Interviewer: The target is a nucleotidyltransferase family protein from Actinomycetota.

Target sequence: MALRLVVDREEIARVCRSRGVKHMRVFGSATGDRFDASRSDVDLLVEFEPGVVDLFDAYFGLKEDLELLFGRQVDLVMADAVRNPYFRAGALATAEELYAA

Starting antibody Fv, each chain numbered sequentially: VH: EVKLEESGGGLVQAGGSMKLSCVASGFDFSKKAMNWVRQSPEKGLEWVAEIQSKRQNYATHYAESVKGRFSISRDDSRSTVYLQMNNLRAEDTGIYYCTRNRFGSPGGFDYWGQGTSVTVSS VL: DIVLTQSPASLAVSPGQRATISCRPSESIIKEIFDMLNWFQQKPGQPPKLLIYAANYLASGVPARFTGSGSGTDFSLNIHPMEEDDIAMYFCQQDLNFPYTFGGGTKLEIK

In silico complex, binder last:
Amino acid sequence: MALRLVVDREEIARVCRSRGVKHMRVFGSATGDRFDASRSDVDLLVEFEPGVVDLFDAYFGLKEDLELLFGRQVDLVMADAVRNPYFRAGALATAEELYAA
Amino acid sequence: EVKLEESGGGLVQAGGSMKLSCVASGFDFSKKAMNWVRQSPEKGLEWVAEIQSKRQNYATHYAESVKGRFSISRDDSRSTVYLQMNNLRAEDTGIYYCTRNRFGSPGGFDYWGQGTSVTVSS
Amino acid sequence: DIVLTQSPASLAVSPGQRATISCRPSESIIKEIFDMLNWFQQKPGQPPKLLIYAANYLASGVPARFTGSGSGTDFSLNIHPMEEDDIAMYFCQQDLNFPYTFGGGTKLEIK
């Protein structure tokens, strides 16, 4: 595991369950040697359950809850909406699972 | 039963000062960003200031027209947001509404107070 | 600042017919997959009431005859069927960037 950020997996799971997250991975700088623990954003790939009624609330609620847990800004990328093949390949290459329903 | 109640408006002379208050109930105030929005016949609806939640370190943001003159603050223990208005101008005249974001950031202003009237005479 | 241009300034619609109000931001207001445009209704002597958030999500307690659509720099609020209770001012608003900005408003009347 290359994750450099200290995380509370039980709290992440609780937040993800409450927001209807199906799958969530961390990628990018948080998984690499160049992670700046003082200022780097946390990049997350997220997939929501198909039954989520209000995706806007789920997305922004999740972002706020995770920003509290991580103590820093979180960038949520919707995994099933990624179309850029270079971004997709780069993200998947570094991605590490944080939660799966 | 979310409720927002503004107070503190009235008539004030140009160059003067006034402090508005808005008492909130029916939700966890400490988790919501709070805003002031004003309305006048000349300018319509105009966002004035936001103070973000404790989670976002109470960060503040202001419309350019009020920077340096207005100060937004909050007291989470009293579920109250304030707007200190200094060096008031005629163009500050309007109805001042207290409103909240649905989250600690964007998501629409889902509840509004009834507003408090501010009239700046010259 | 993101300028929101509403049209028309005034609109009269017969009961049961369709009212359409346009809002055009000066630049794209997309954050991730969401268009950060809200719609408000305001009746005389009342504060604004949230109708639609993120372009097309219906706020709690708002009748389904209100619908929002559009993307990027071209948005619409649609009211169908038009009812007398819908006589009001309507405003769009963006919350992508500070300063948050409002459209100039559209007055909706019964024809």

Designer: All structures and binding effects here are inferred by computation, not observed.

Interviewer: How does a mutant with heavy-chain Phe103→Val and Gly107→Leu fare?

Designer: It takes a large predicted loss. In the incumbent, our starting design, Phe103 of CDR-H3 lies against the target's helical Phe56, Asp57, Phe60, Gly61 and Glu64, while Gly107 grazes target Phe56. The mutant has no reliable pose, so neither edit can be singled out.

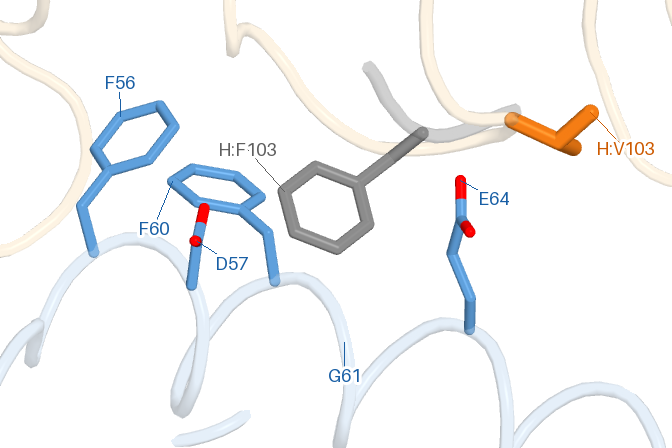
Heavy-chain Phe103→Val overlaid on the earlier pose, with the old side chain gray, the new one orange, and target Phe56, Asp57, Phe60, Gly61 and Glu64 blue. The close-ups each come from a single predicted structure, whose polar contacts are dashed; the discussion ignores those that don't recur across predictions.

Interviewer: What about heavy-chain Gly107→Ala with light-chain Glu32→Ile?

Designer: The prediction is essentially unchanged, so the incumbent stays. Ala107 makes no consistent target contact. In CDR-L1, Ile32 keeps glutamate's packing on target Tyr59 and also reaches target Met78, but the extra hydrophobic contact brings no net benefit.

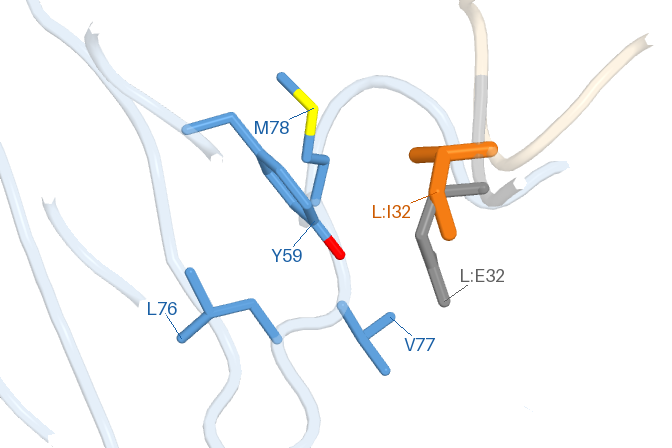
Light-chain Glu32→Ile with target Tyr59, Leu76, Val77 and Met78.

Interviewer: And heavy-chain Phe103→Arg with Gly107→Trp?

Designer: That is a predicted loss, with no trustworthy pose. Arginine puts a charge where a ring met a partly hydrophobic surface, and tryptophan adds bulk where there was no side chain. Either could be responsible.

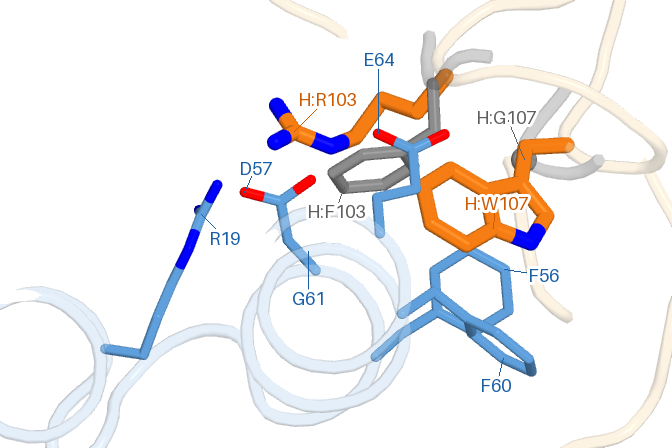
Heavy-chain Phe103→Arg and Gly107→Trp with target Phe56, Asp57, Phe60, Gly61 and Glu64.

Interviewer: What comes of light-chain Glu32→Phe and Tyr53→Arg?

Designer: A predicted loss. Phe32 still rests on target Tyr59. Tyr53, a framework residue, hydrogen-bonds to target Asp54; arginine instead forms salt bridges with target Asp54 and Asp57, retaining contact with Phe56. Heavy-chain Lys32 also pairs with target Glu64. However, heavy-chain Gly104 loses its backbone hydrogen bond to that glutamate, and light-chain Met36 leaves target Phe56. The new charge pairs apparently do not offset the disruption.

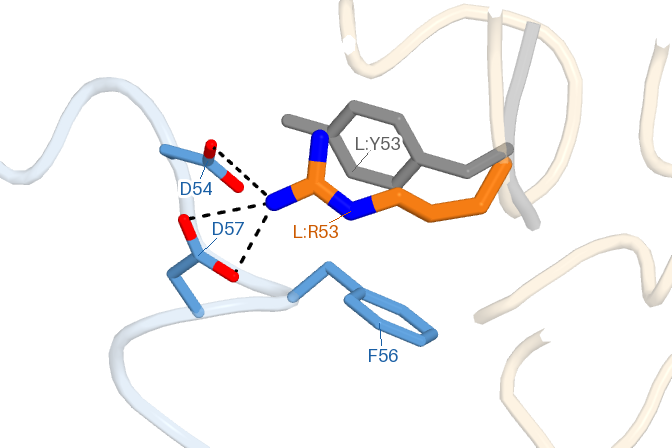
Light-chain Tyr53→Arg with target Asp54, Phe56 and Asp57.

Interviewer: What does light-chain Ala54→His do alone?

Designer: It causes a large predicted loss. This CDR-L2 alanine sits against target Phe56. With histidine the pose is uncertain, but I infer that a larger, more polar side chain cannot fit beside that ring.

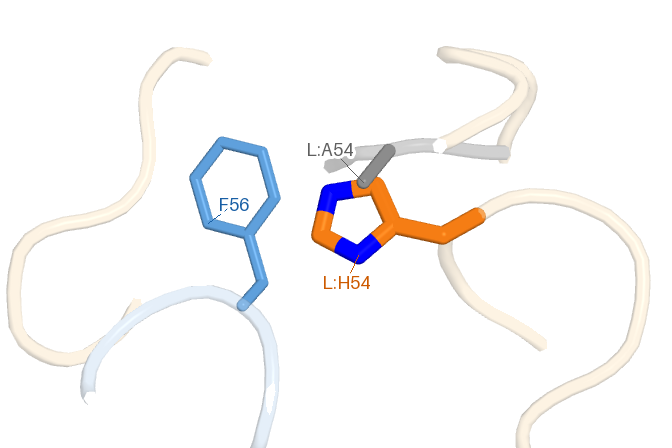
Light-chain Ala54→His with target Phe56.

Interviewer: How about light-chain Tyr53→His with Tyr57→Phe?

Designer: The prediction holds level, and neither edit is kept. His53 preserves the hydrogen bond to target Asp54 and the packing on Phe56. Phe57, in CDR-L2, covers both as tyrosine did and adds target Leu55. These rings seem able to do much the same jobs.

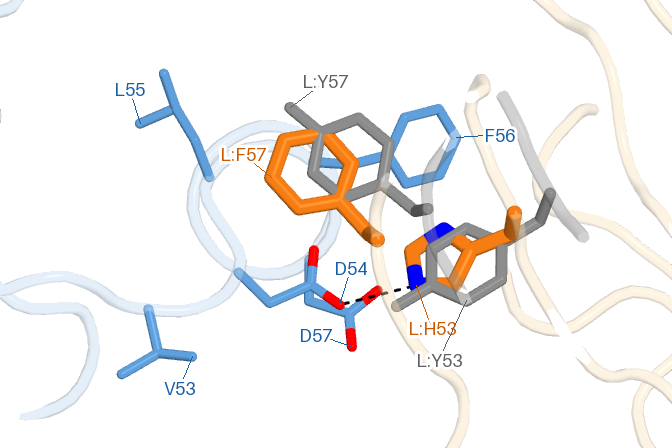
Light-chain Tyr57→Phe and Tyr53→His with target Asp54, Leu55, Phe56 and Asp57.

Interviewer: Take heavy-chain Phe103→Pro with light-chain Ile33→Met.

Designer: The pair gives a predicted loss. Of phenylalanine's partners, Pro103 keeps only target Glu64. The heavy-chain Gly104 hydrogen bond disappears, as does light-chain Met36's contact with target Phe56. Met33 now packs on target Tyr59 and Met78, where isoleucine made only glancing contacts, and heavy-chain Ser105 meets target Phe56. Proline may reshape CDR-H3 unfavorably, though its effect is not isolated.

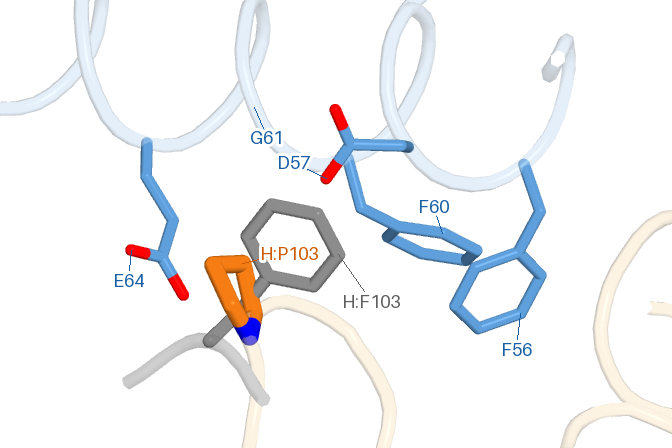
Heavy-chain Phe103→Pro with target Phe56, Asp57, Phe60, Gly61 and Glu64.

Interviewer: What happens with heavy-chain Arg102→Gly and light-chain Ala54→Val?

Designer: The predicted loss is large, and no dependable pose emerges. Glycine cannot make the salt bridge from CDR-H3's Arg102 to target Asp57. Valine may crowd target Phe56, as I suspect histidine does.

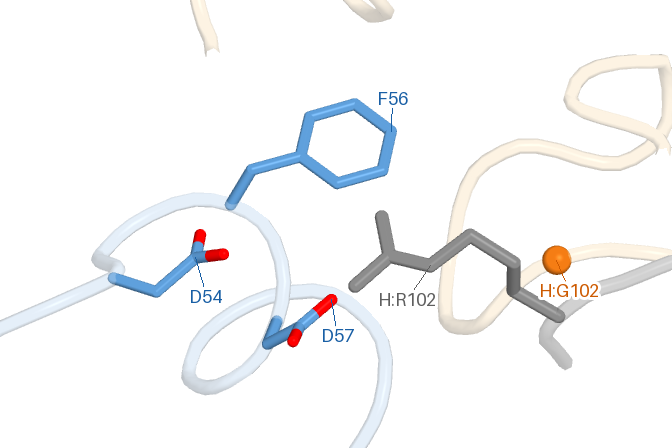
Heavy-chain Arg102→Gly overlaid on the earlier pose, with target Asp54, Phe56 and Asp57.

Interviewer: And light-chain Lys31→Phe?

Designer: This brings a predicted gain, and the mutant becomes the incumbent. The CDR-L1 lysine lay against target Phe60, whereas phenylalanine engages both Tyr59 and Phe60 on that helix. A ring probably suits these aromatic neighbors better than a flexible, charged side chain.

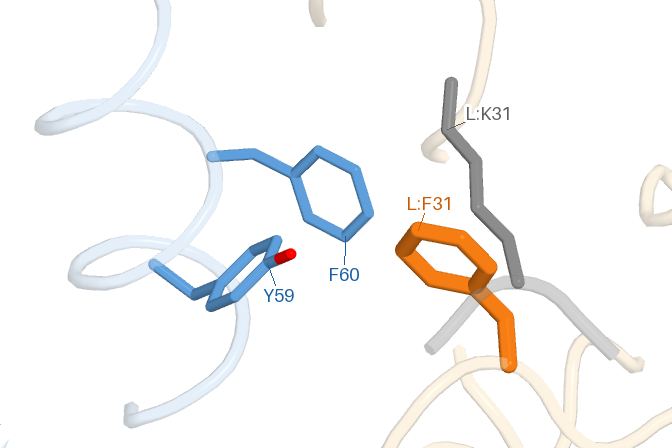
Light-chain Lys31→Phe with target Tyr59 and Phe60.

Interviewer: What does heavy-chain Arg102→Phe do to that incumbent?

Designer: It produces a predicted loss. Phe102 packs on target Phe56 but gives up the salt bridge to target Asp57. Since nothing else is edited, this suggests the charge pair is worth more here than added aromatic contact.

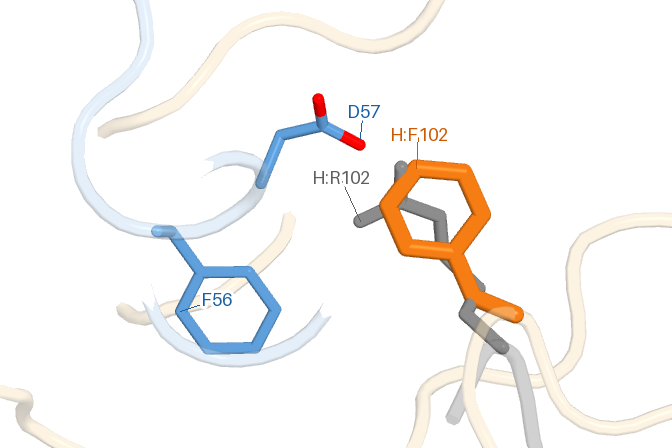
Heavy-chain Arg102→Phe with target Phe56 and Asp57.

Interviewer: How do heavy-chain Gln56→Lys and Phe103→Ile fare?

Designer: They yield a predicted gain, and both join the incumbent. The contacts do not explain it. In CDR-H2, glutamine brushed target Glu67, and lysine only brushes Glu64 and Glu67. Ile103 touches target Phe56, Asp57 and Phe60 more lightly than phenylalanine did, and light-chain Ile33 loses its packing on target Leu55. A positive charge near the glutamates might help, but neither edit can take sole credit.

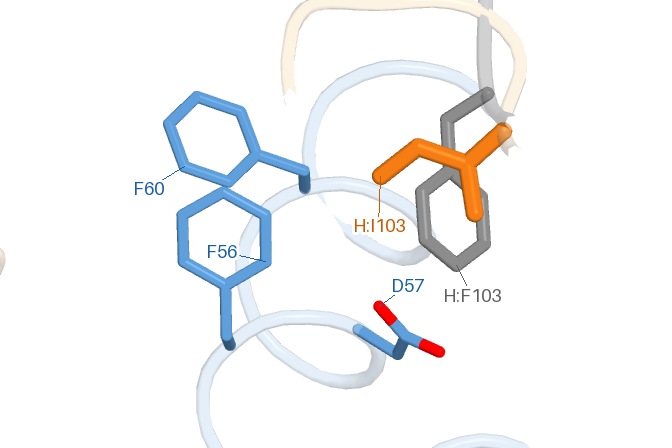
Heavy-chain Phe103→Ile, with the old binder overlaid on the new pose, beside target Phe56, Asp57 and Phe60.

Interviewer: What about light-chain Glu32→Lys with Phe34→His?

Designer: A large predicted loss follows, without a credible pose. In the incumbent, Glu32 packs on target Tyr59 and hydrogen-bonds to the backbone of target Met78. Phe34, also in CDR-L1, nestles among target Leu55, Phe56, Tyr59 and Phe60. Reversing the charge could break that bond, while histidine brings polarity into a hydrophobic patch.

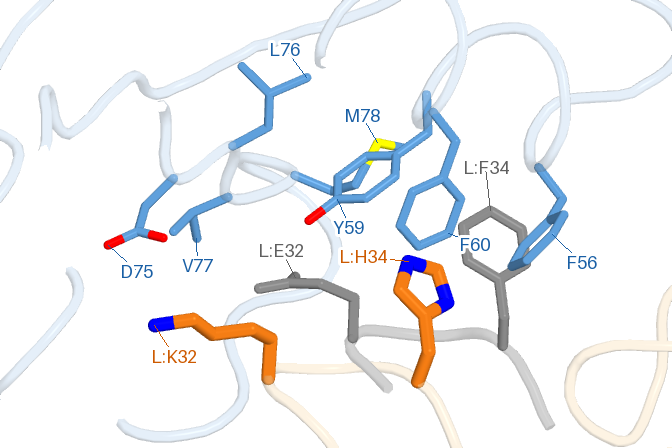
Light-chain Phe34→His and Glu32→Lys with target Phe56, Tyr59, Phe60 and Met78.

Interviewer: And heavy-chain Arg55→Gln with Pro106→Tyr?

Designer: The result is a predicted gain, making this the incumbent. Proline, in CDR-H3, was only grazing target Phe56. Tyr106 lies along target Phe60, Lys63, Glu64 and Glu67, and hydrogen-bonds to Glu67. In CDR-H2, Gln55 keeps arginine's contact with target Leu68 but releases Glu64. Heavy-chain Lys56 now forms salt bridges with both glutamates, and Ile103 settles against target Asp57. Tyrosine's ring and hydroxyl seem well matched to this mixed surface, although the glutamine may contribute by making room for Lys56.

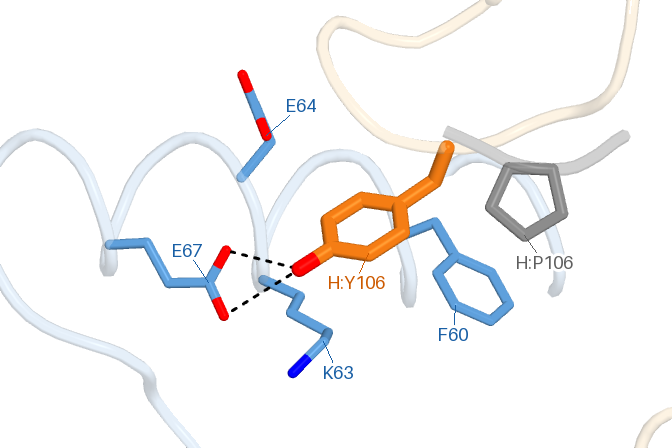
Heavy-chain Pro106→Tyr with target Phe60, Lys63, Glu64 and Glu67.

Interviewer: What follows from heavy-chain Lys31→His and Gly107→Trp?

Designer: This mutant suffers a large predicted loss. His31, in CDR-H1, skims target Glu64 just as lysine did. Trp107 gains packing on target Phe56 and Phe60, but heavy-chain Lys56 and Tyr106 lose their hold on target Glu64, and light-chain Met36 leaves target Phe60. The bulky ring may displace its neighbors, consistent with the other mutants carrying large residues at 107.

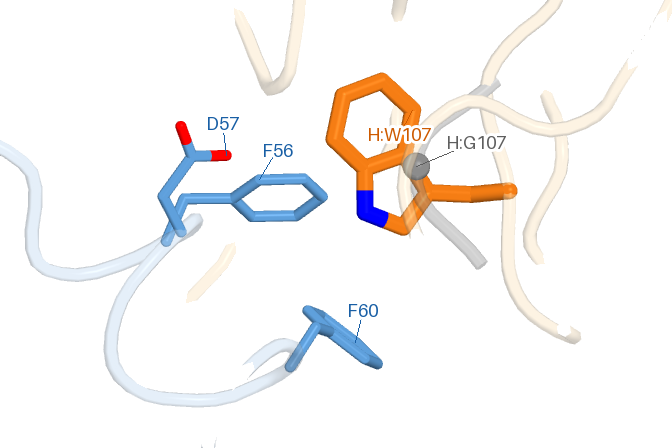
Heavy-chain Gly107→Trp with target Phe56, Asp57 and Phe60.

Interviewer: How about heavy-chain Ile103→Leu with light-chain Phe34→Tyr?

Designer: Here too the predicted loss is large. Leu103 keeps target Phe56 and Asp57 but drops Phe60. Tyr34 stays among the target's rings, trading its packing on target Leu55 for a hydrogen bond to that residue's backbone. Light-chain Ile33 picks up target Met78, while heavy-chain Tyr106 stops packing on target Glu67 and light-chain Met36 leaves target Phe56.

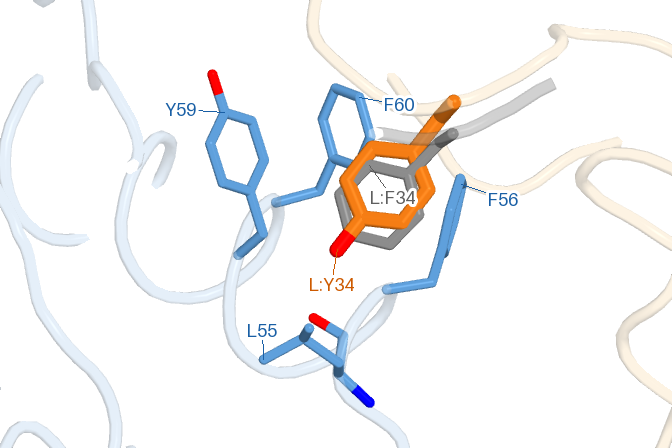
Light-chain Phe34→Tyr with target Leu55, Phe56, Tyr59 and Phe60.

Interviewer: What if light-chain Phe34→Tyr comes with light-chain Tyr53→Phe?

Designer: The outcome is again a large predicted loss. Tyr34 hydrogen-bonds to the backbone of target Leu55 and Phe56, and the same shifts recur at light-chain Ile33 and Met36 and heavy-chain Tyr106. Phe53 stays on target Phe56 but cannot hydrogen-bond to Asp54, which light-chain Tyr57 also releases. Tyr34 is never tested alone, but the repeated pattern suggests its hydroxyl upsets the packing.

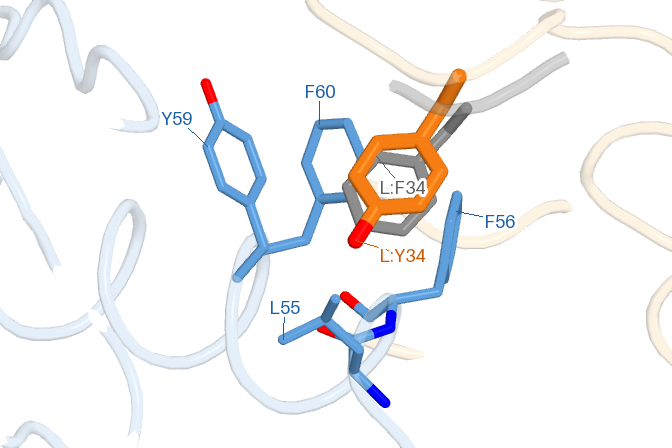
Light-chain Phe34→Tyr with target Leu55, Phe56, Tyr59 and Phe60.

Interviewer: And light-chain Phe34→Leu with Ala54→Gly?

Designer: There is little predicted change, so the incumbent stands. Leu34 keeps all of phenylalanine's partners, suggesting that nonpolar character matters more here than aromaticity. Gly54 retains only faint contact with target Phe56, and heavy-chain Ile103 loses that contact. Meanwhile light-chain Ile33 reaches target Met78, and light-chain Tyr53 packs against and hydrogen-bonds to target Asp57.

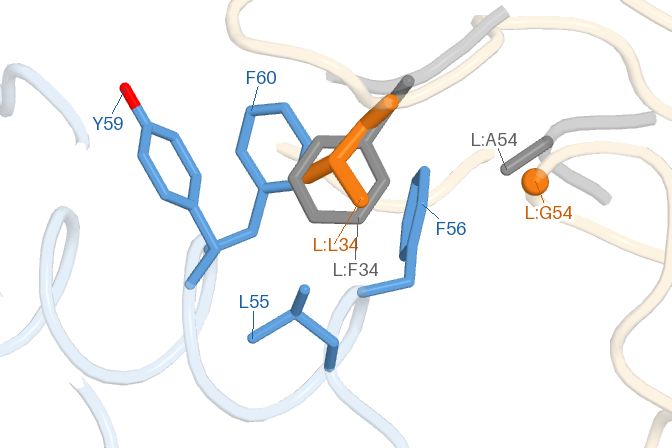
Light-chain Phe34→Leu and Ala54→Gly with target Leu55, Phe56, Tyr59 and Phe60.

Interviewer: Which design is best overall?

Designer: The one carrying light-chain Lys31→Phe and heavy-chain Arg55→Gln, Gln56→Lys, Phe103→Ile and Pro106→Tyr. It shows a large predicted gain over the start, with moderate confidence in the modelled interface.

Its sequence: VH: EVKLEESGGGLVQAGGSMKLSCVASGFDFSKKAMNWVRQSPEKGLEWVAEIQSKQKNYATHYAESVKGRFSISRDDSRSTVYLQMNNLRAEDTGIYYCTRNRIGSYGGFDYWGQGTSVTVSS VL: DIVLTQSPASLAVSPGQRATISCRPSESIIFEIFDMLNWFQQKPGQPPKLLIYAANYLASGVPARFTGSGSGTDFSLNIHPMEEDDIAMYFCQQDLNFPYTFGGGTKLEIK

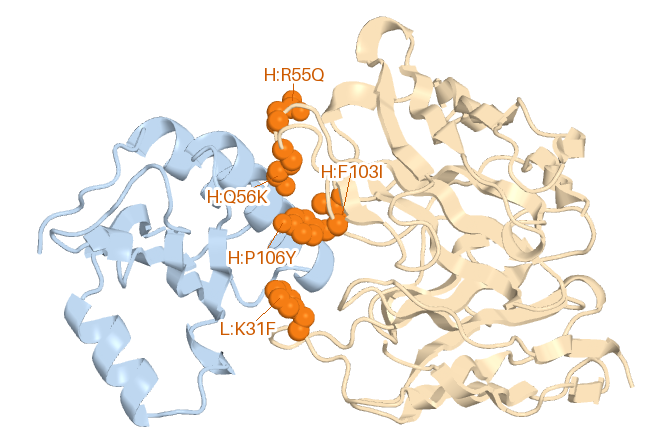
The final complex, with the target pale blue, the binder pale orange, and side chains that differ from the start as orange spheres.

Interviewer: What does this target want from a binder?

Designer: The predictions favor nonpolar cover over target Leu55, Phe56, Tyr59 and Phe60. That means phenylalanine at light-chain 31, phenylalanine or perhaps leucine at 34, and a small residue at 54, supported by light-chain Met36, a ring at light-chain 57 and heavy-chain Ile103.

Around that patch, they favor partners for the target's acidic residues: a hydrogen-bonding ring at light-chain 53 for Asp54, heavy-chain Arg102 for Asp57, and heavy-chain Lys56 and Tyr106 for Glu64 and Glu67.

They disfavor bulk at light-chain 54 and heavy-chain 107, polar groups at light-chain 34, and removing the charge at heavy-chain 102, though much of this evidence comes from paired edits. A new contact tends not to pay when neighboring residues lose theirs.